Engineer: The target is a phasin domain-containing protein from Cyanophyceae.

Its sequence: MEENSMPHEVAKERTQLAMEHARLAERHGMQLVERGKTLQQSASSQAAGQFIERQGELVQQHAKNAFELAKTAFESSGEAANQAYEASVEEHSKATEEYTKAIREFAELAQDHIEQSQARIKEVK

The starting minibinder: SDEEYEEVLLDMVDGRLESMGVSEEERRRIIDELRRLFEEAPDDSEAKIRVLREAYRIVEDFARRQR

Computed backbone of the complex, before any changes:
């Protein structure tokens, strides 16, 4: 075994929490897919919707991977558990990174909408 | 409407903060404040855009601290 590896085997509580966080991430990915599909009902947001739907699918994929790895860590011991846990954390990080890209895309869409509304109204009230 | 876009963005931000372990109490405080600022200036597009950018910046700040 590696002498400079972790001083303790990863706790079952951590692996259970990782499974719970992965389920939250998968749910958020499903919500992104649904939002992306809704946005595609409008021509003005069709491209952003396609991107957000794709990001939602990526979030789901990474979240499912993270869940399976956390489950493996929970069911394992020693180095195998530590390796599976670390891999789970990496997949979860990838899921949250893809989610943040969807937030950025939507924020830009929202900004464009607000700017276009201002241009059309000039001084409505 | 601007409010429909705002609520979707706030919901997305809330979910991202939840996945980072931010407490429900702190998330509610953050989201309610952003909503109030956004909706208090209905004809001020630049103020609304600043709130959208602030929401995204809050997510980035929490992500950086998680390291």

Analyst: All structures and effects on binding here come from computation, and none is an experimental measurement.

Engineer: The first trial is L9F+I49G, in the binder's first and third helices. How does it fare?

Analyst: It is a large predicted loss. Phe9 keeps leucine's contacts with target Phe106 and Ala107 and adds Ile103. But binder Ile49 lies against target Gln111, Ile114 and Glu115, whereas glycine only grazes Gln111. Removing that side chain probably costs packing and helix stability, though the paired edits cannot be separated. The starting design remains the incumbent.

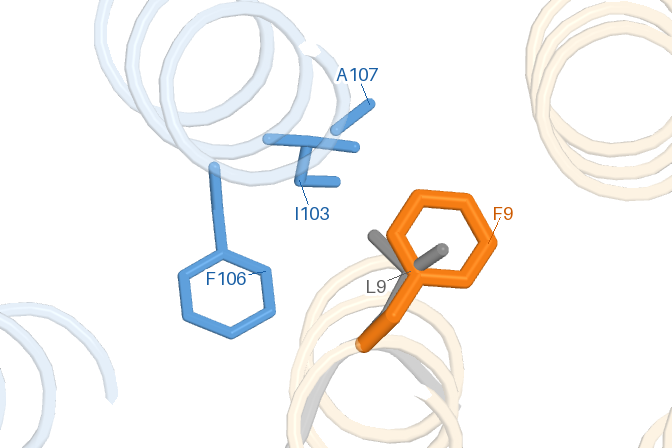
L9F beside target Ile103, Phe106 and Ala107, with the old side chain gray, the new one orange and target residues blue. Only one of the repeated predictions is pictured each time, with dashes for its possible hydrogen bonds; only those that persist from model to model count as bonds in the text.

Engineer: What about E18Y+S45N?

Analyst: The predicted loss is large. In the binder's first helix, Tyr18 keeps target Leu24 and adds His28. In the third, Asn45 trades target Gln118 for Ile114, which binder Phe38 stops touching. A polar amide may be a poor substitute for an aromatic ring beside that isoleucine.

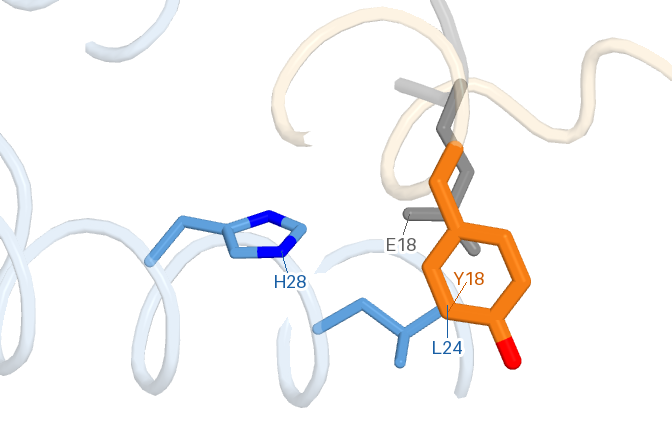
E18Y with target Leu24 and His28.

Engineer: And V13I+E18L, both in the first helix?

Analyst: Another large predicted loss. Binder position 13 only brushes target Ile103 either way, while Leu18 meets Leu24 and His28. Nearby, binder Arg16 loses its hydrogen bond to the target's Thr96 backbone, and Leu9 and Met12 shed contacts. The extra hydrophobic bulk may disturb how this helix sits.

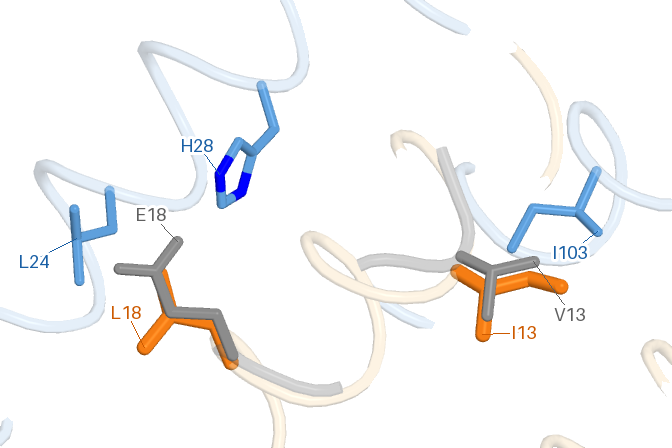
E18L and V13I with target Leu24, His28 and Ile103.

Engineer: What does Y5F+G15N do in that same helix?

Analyst: It brings a predicted gain and becomes the incumbent. Phe5 retains tyrosine's contacts with target Phe106, Leu109, Ala110 and His113, and also reaches the target's Ser45 and Ala48. Dropping the hydroxyl plausibly suits this largely nonpolar site.

Binder Gly15 offers just a backbone hydrogen bond to target His28. Asn15 rests against His28 and Tyr99 and hydrogen-bonds to Gln31 and Tyr99, so its amide finds polar partners. Either edit, or both, could account for the gain.

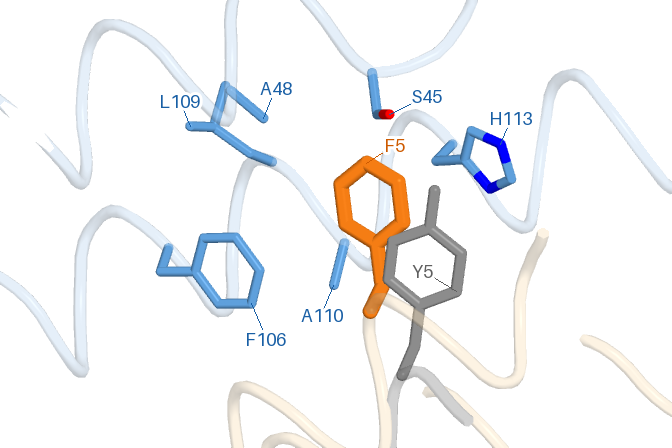
Y5F among target Ser45, Ala48, Phe106, Leu109, Ala110 and His113.

Engineer: How does R53K+A63I, in the third helix, compare with that?

Analyst: The result is a predicted gain, so both edits join the incumbent. Binder position 53 stays positively charged and only skims target Gln111. Ala63 makes no lasting contact, but the larger Ile63 reaches target Thr100, whose methyl group offers a nonpolar surface. Binder Arg16 also recovers its bond to the Thr96 backbone. The added reach is a plausible cause, though it is not isolated.

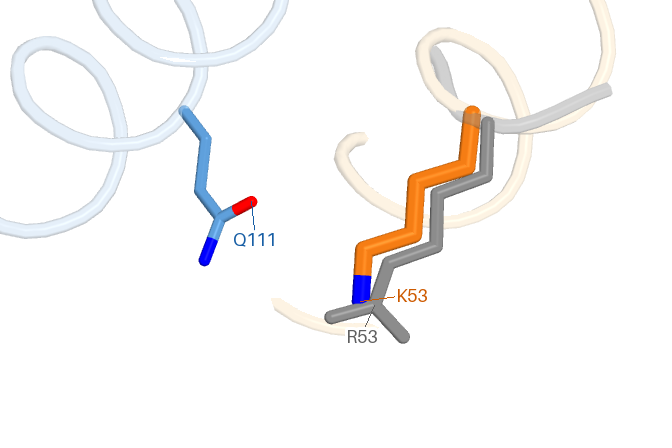
R53K near target Gln111.

Engineer: Staying in that helix, what happens with S45A+E60D?

Analyst: A large predicted loss follows. Binder Ala45 touches target Gln118 as serine does, and position 60 stays off the target. Farther away, binder Phe5 loses the target's Ser45 and Ala48, while binder Ser19 gains Ala25 and His92. That suggests a small resettling, which the contacts at the edited positions do not explain.

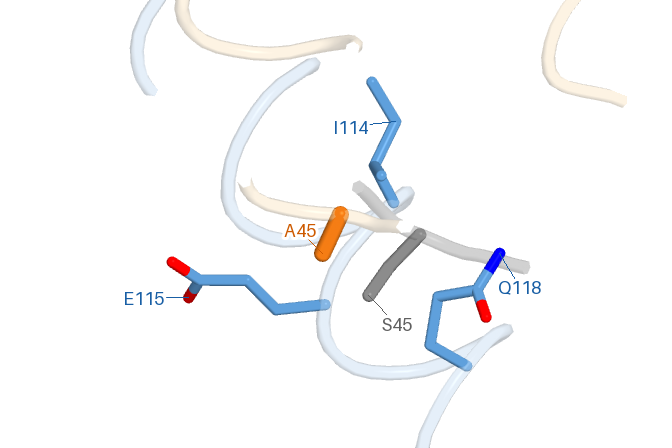
S45A with target Ile114, Glu115 and Gln118.

Engineer: Next is D44E+I63L, in a loop and the third helix.

Analyst: That gives a large predicted loss. Binder Glu44 gives up aspartate's faint contact with target Gln118, and Leu63 fails to hold Thr100. Leucine is as hydrophobic as isoleucine but branches farther from the backbone, so shape may matter here. Binder Phe5 and Val8 also lose contacts.

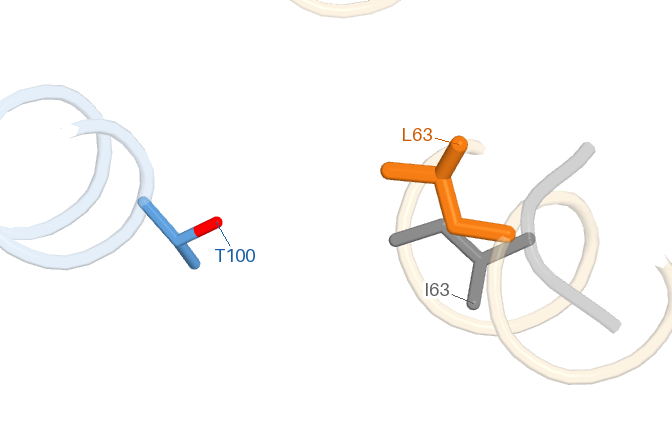
I63L near target Thr100.

Engineer: What comes of V8L+R16K in the first helix?

Analyst: The pair produces a large predicted loss. Binder Val8 fits against target Arg35, Leu39 and Phe106, but leucine keeps only Phe106. Lys16 still meets target Thr96 and Tyr99 and hydrogen-bonds to Thr96, yet lacks arginine's Ile103 contact and Thr100 bond. The charge is preserved, but an amine probably cannot span the same partners as a broad guanidinium group.

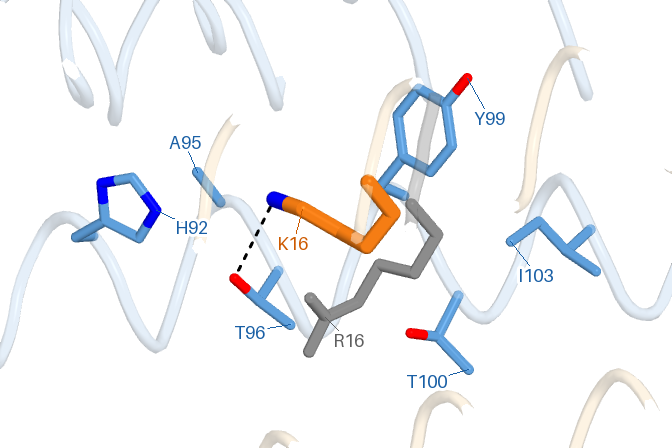
R16K with target Thr96, Tyr99, Thr100 and Ile103.

Engineer: And F38M+I63N, in the second and third helices?

Analyst: Here too the predicted loss is large. Binder Met38 lets go of target Ile114, and Asn63 lets go of Thr100, with no other contact changes apparent. A flexible chain replaces a ring and an amide replaces a hydrocarbon, so lost nonpolar packing is a likely cause.

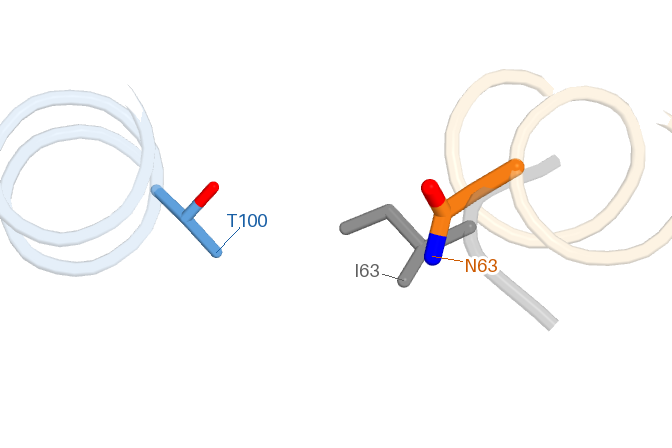
I63N near target Thr100.

Engineer: What is the outcome for D2G+V13I, in the first helix?

Analyst: It comes out as a large predicted loss. Binder Gly2 lacks aspartate's contact with target Ile114, while Ile13 remains marginal beside Ile103. Binder Phe5 and Val8 lose partners too. Glycine may loosen the start of the helix, but V13I appears in an earlier loss and could contribute.

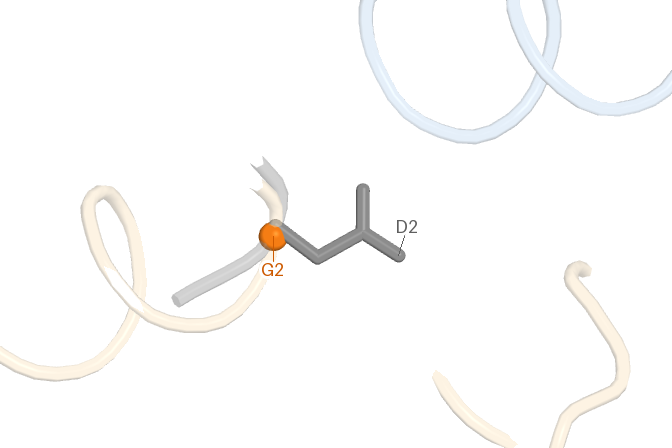
D2G, with the old binder laid onto the new pose and no target residue close enough to draw.

Engineer: How about D11M+L37K, in the first and second helices?

Analyst: Predicted binding is essentially unchanged, and the incumbent stays. Binder Asp11 forms a salt bridge with target Arg35, whereas methionine lies along Arg35 and Gln31. Position 37 is away from the target, though neighboring Phe38 loses target Ile114. Packing may compensate for the missing charge pair, which appears replaceable.

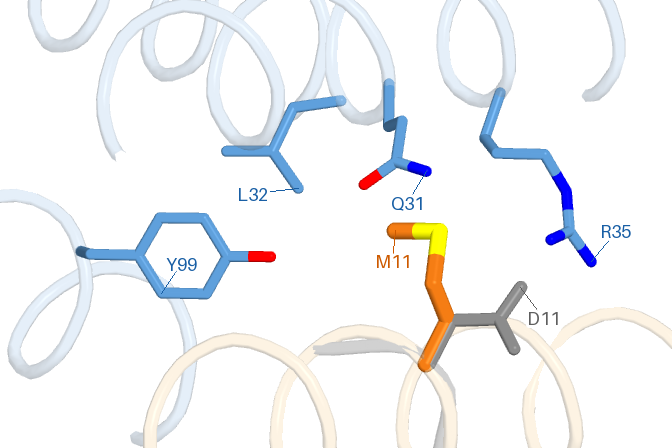
D11M with target Gln31, Leu32, Arg35 and Tyr99.

Engineer: What follows from E4R+Y56W, in the first and third helices?

Analyst: A large predicted loss. Binder position 4 has no stable contact with either charge. Tyr56 lies against target Ile103 and Arg104, but tryptophan keeps only Ile103, and binder Asp2, Phe5 and Val8 each lose ground. The wider ring may fit poorly, although the charge reversal could also matter.

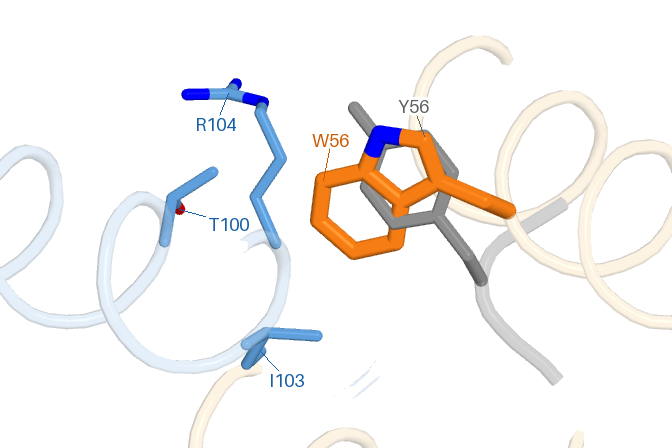
Y56W with target Thr100, Ile103 and Arg104.

Engineer: Back in the first helix, what does F5P+N15Q give?

Analyst: It gives a large predicted loss, with no reliable bound arrangement from which to read new contacts. Proline removes the ring that meets target Phe106 and its neighbors, and lacks the backbone hydrogen that helical bonding uses. Glutamine's extra length might misplace the amide that bonds to target Gln31 and Tyr99. Both explanations are inferences.

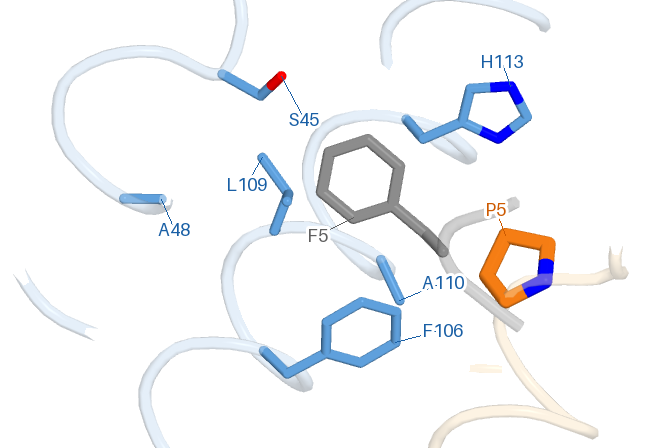
F5P with target Ser45, Ala48, Phe106, Leu109, Ala110 and His113.

Engineer: And V8A+E18R?

Analyst: The predicted loss is large, and the binder's placement is again uncertain. Alanine offers less surface than valine to target Leu39 and Phe106. In the incumbent, Glu18 touches target Leu24 and hydrogen-bonds to His28. Arginine reverses its charge and may be unable to preserve that bond.

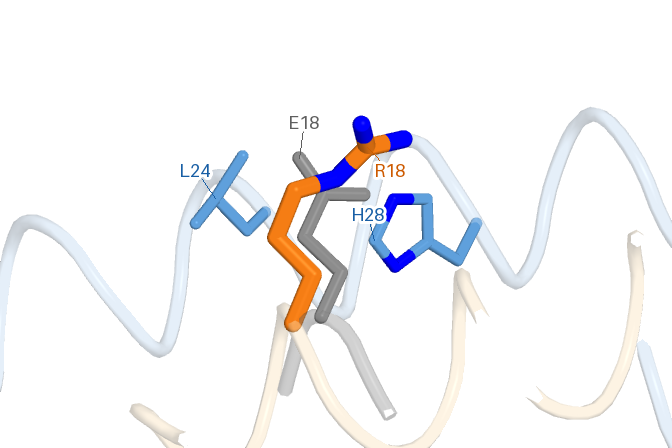
E18R with target Leu24 and His28.

Engineer: What about D2Y+L52K, in the first and third helices?

Analyst: This trial shows a large predicted loss. Binder Tyr2 maintains contact with target Ile114. Binder Leu52 nestles against target Ala110 and Ile114, whereas lysine merely grazes Ala107 and Gln111. Putting a charge on this nonpolar patch is probably costly, since it must shed water without an opposite charge to pair with.

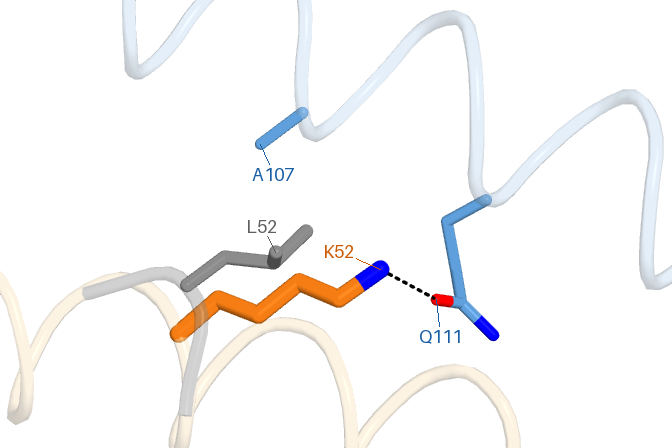
L52K near target Ala107 and Gln111, with the old binder laid onto the new pose.

Engineer: How does F5L+I49F do?

Analyst: It registers a large predicted loss, and the binder shifts. Leu5 retains only target Phe106 and Ala110 from the ring's broad footprint. Phe49 meets target Ala110 and Ile114 instead of Gln111 and Glu115, and binder Met12 loses the target's Leu32 and Ile52. Shrinking one side chain while enlarging another may tilt the binder.

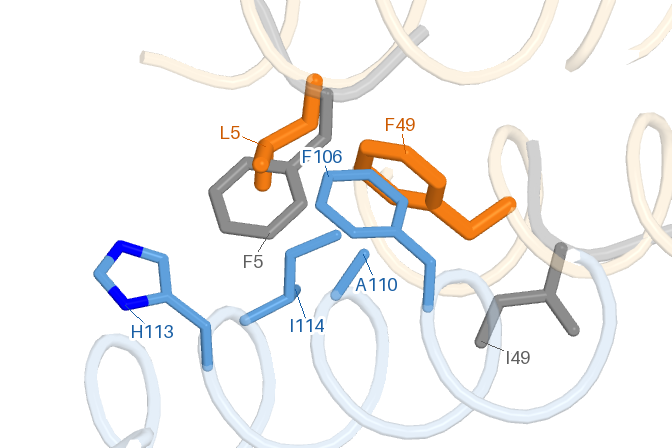
F5L and I49F with target Phe106, Ala110, His113 and Ile114, the old binder laid onto the new pose.

Engineer: What happens with E18D+D44I?

Analyst: There is a large predicted loss, and no trustworthy pose emerges. Asp18 keeps the charge but may fall short of target His28, while Ile44 puts a hydrophobic group in a binder loop that hardly meets the target. Every replacement of Glu18 so far accompanies a loss, suggesting that both length and charge matter, but each has a partner edit.

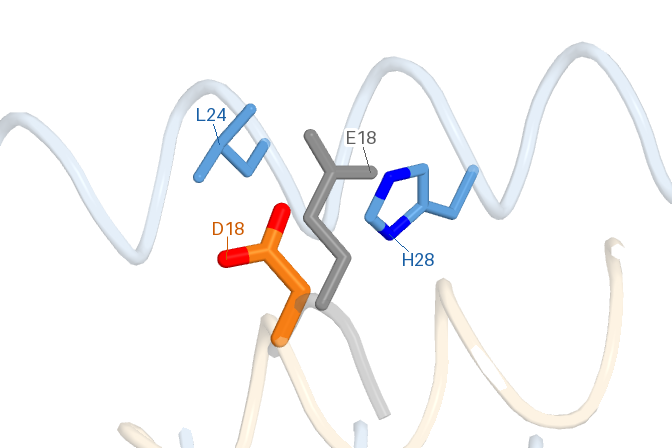
E18D with target Leu24 and His28.

Engineer: And L9Y+S19F, both in the first helix?

Analyst: They amount to a large predicted loss. Tyr9 adds target Ile103, as Phe9 does. Binder Ser19 is only lightly engaged, while Phe19 meets target Ala25, His28 and Tyr99 and makes a backbone hydrogen bond to His92. However, binder Asp2 and Phe5 lose contacts. Bulk at one end may pry the other loose, so new contacts need not mean a better fit.

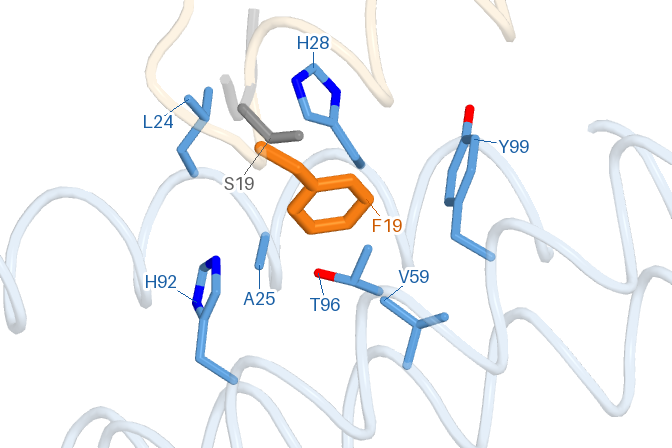
S19F with target Leu24, Ala25, His28, His92, Thr96 and Tyr99.

Engineer: Which design is best overall?

Analyst: The incumbent carrying Y5F+G15N+R53K+A63I, a large predicted gain over the start, with a confidently modelled interface.

Its sequence: SDEEFEEVLLDMVDNRLESMGVSEEERRRIIDELRRLFEEAPDDSEAKIRVLKEAYRIVEDFIRRQR

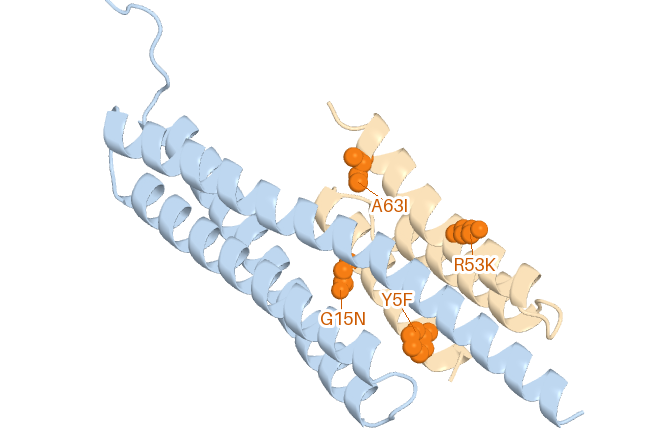
The final complex, with the target pale blue, the binder pale orange and side chains that differ from the start as orange spheres.

Engineer: What does this target want from a binder?

Analyst: The predictions favor closely fitted nonpolar side chains along the target helix from Tyr99 to Ile114. On the binder's first helix, that means phenylalanine at 5, compact valine at 8, leucine at 9 and methionine at 12, all around target Phe106. Binder Phe38, Ile49, Leu52, Tyr56 and Ile63 extend the packing, from target Glu115 back to Thr100.

They also favor polar groups with the proper reach: binder Asn15 for target Gln31 and Tyr99, Arg16 for Thr96 and Thr100, and Glu18 for His28. Position 11 appears to accept either aspartate or methionine.

The changes to avoid, judging by predicted losses, are charge at 52, proline or a smaller side chain at 5, glycine at 2 or 49, and bulky rings at 9, 19 or 49. Even conservative swaps at 8, 16, 18 and 63 accompany losses. Since all edits come in pairs, each single-position preference remains an inference.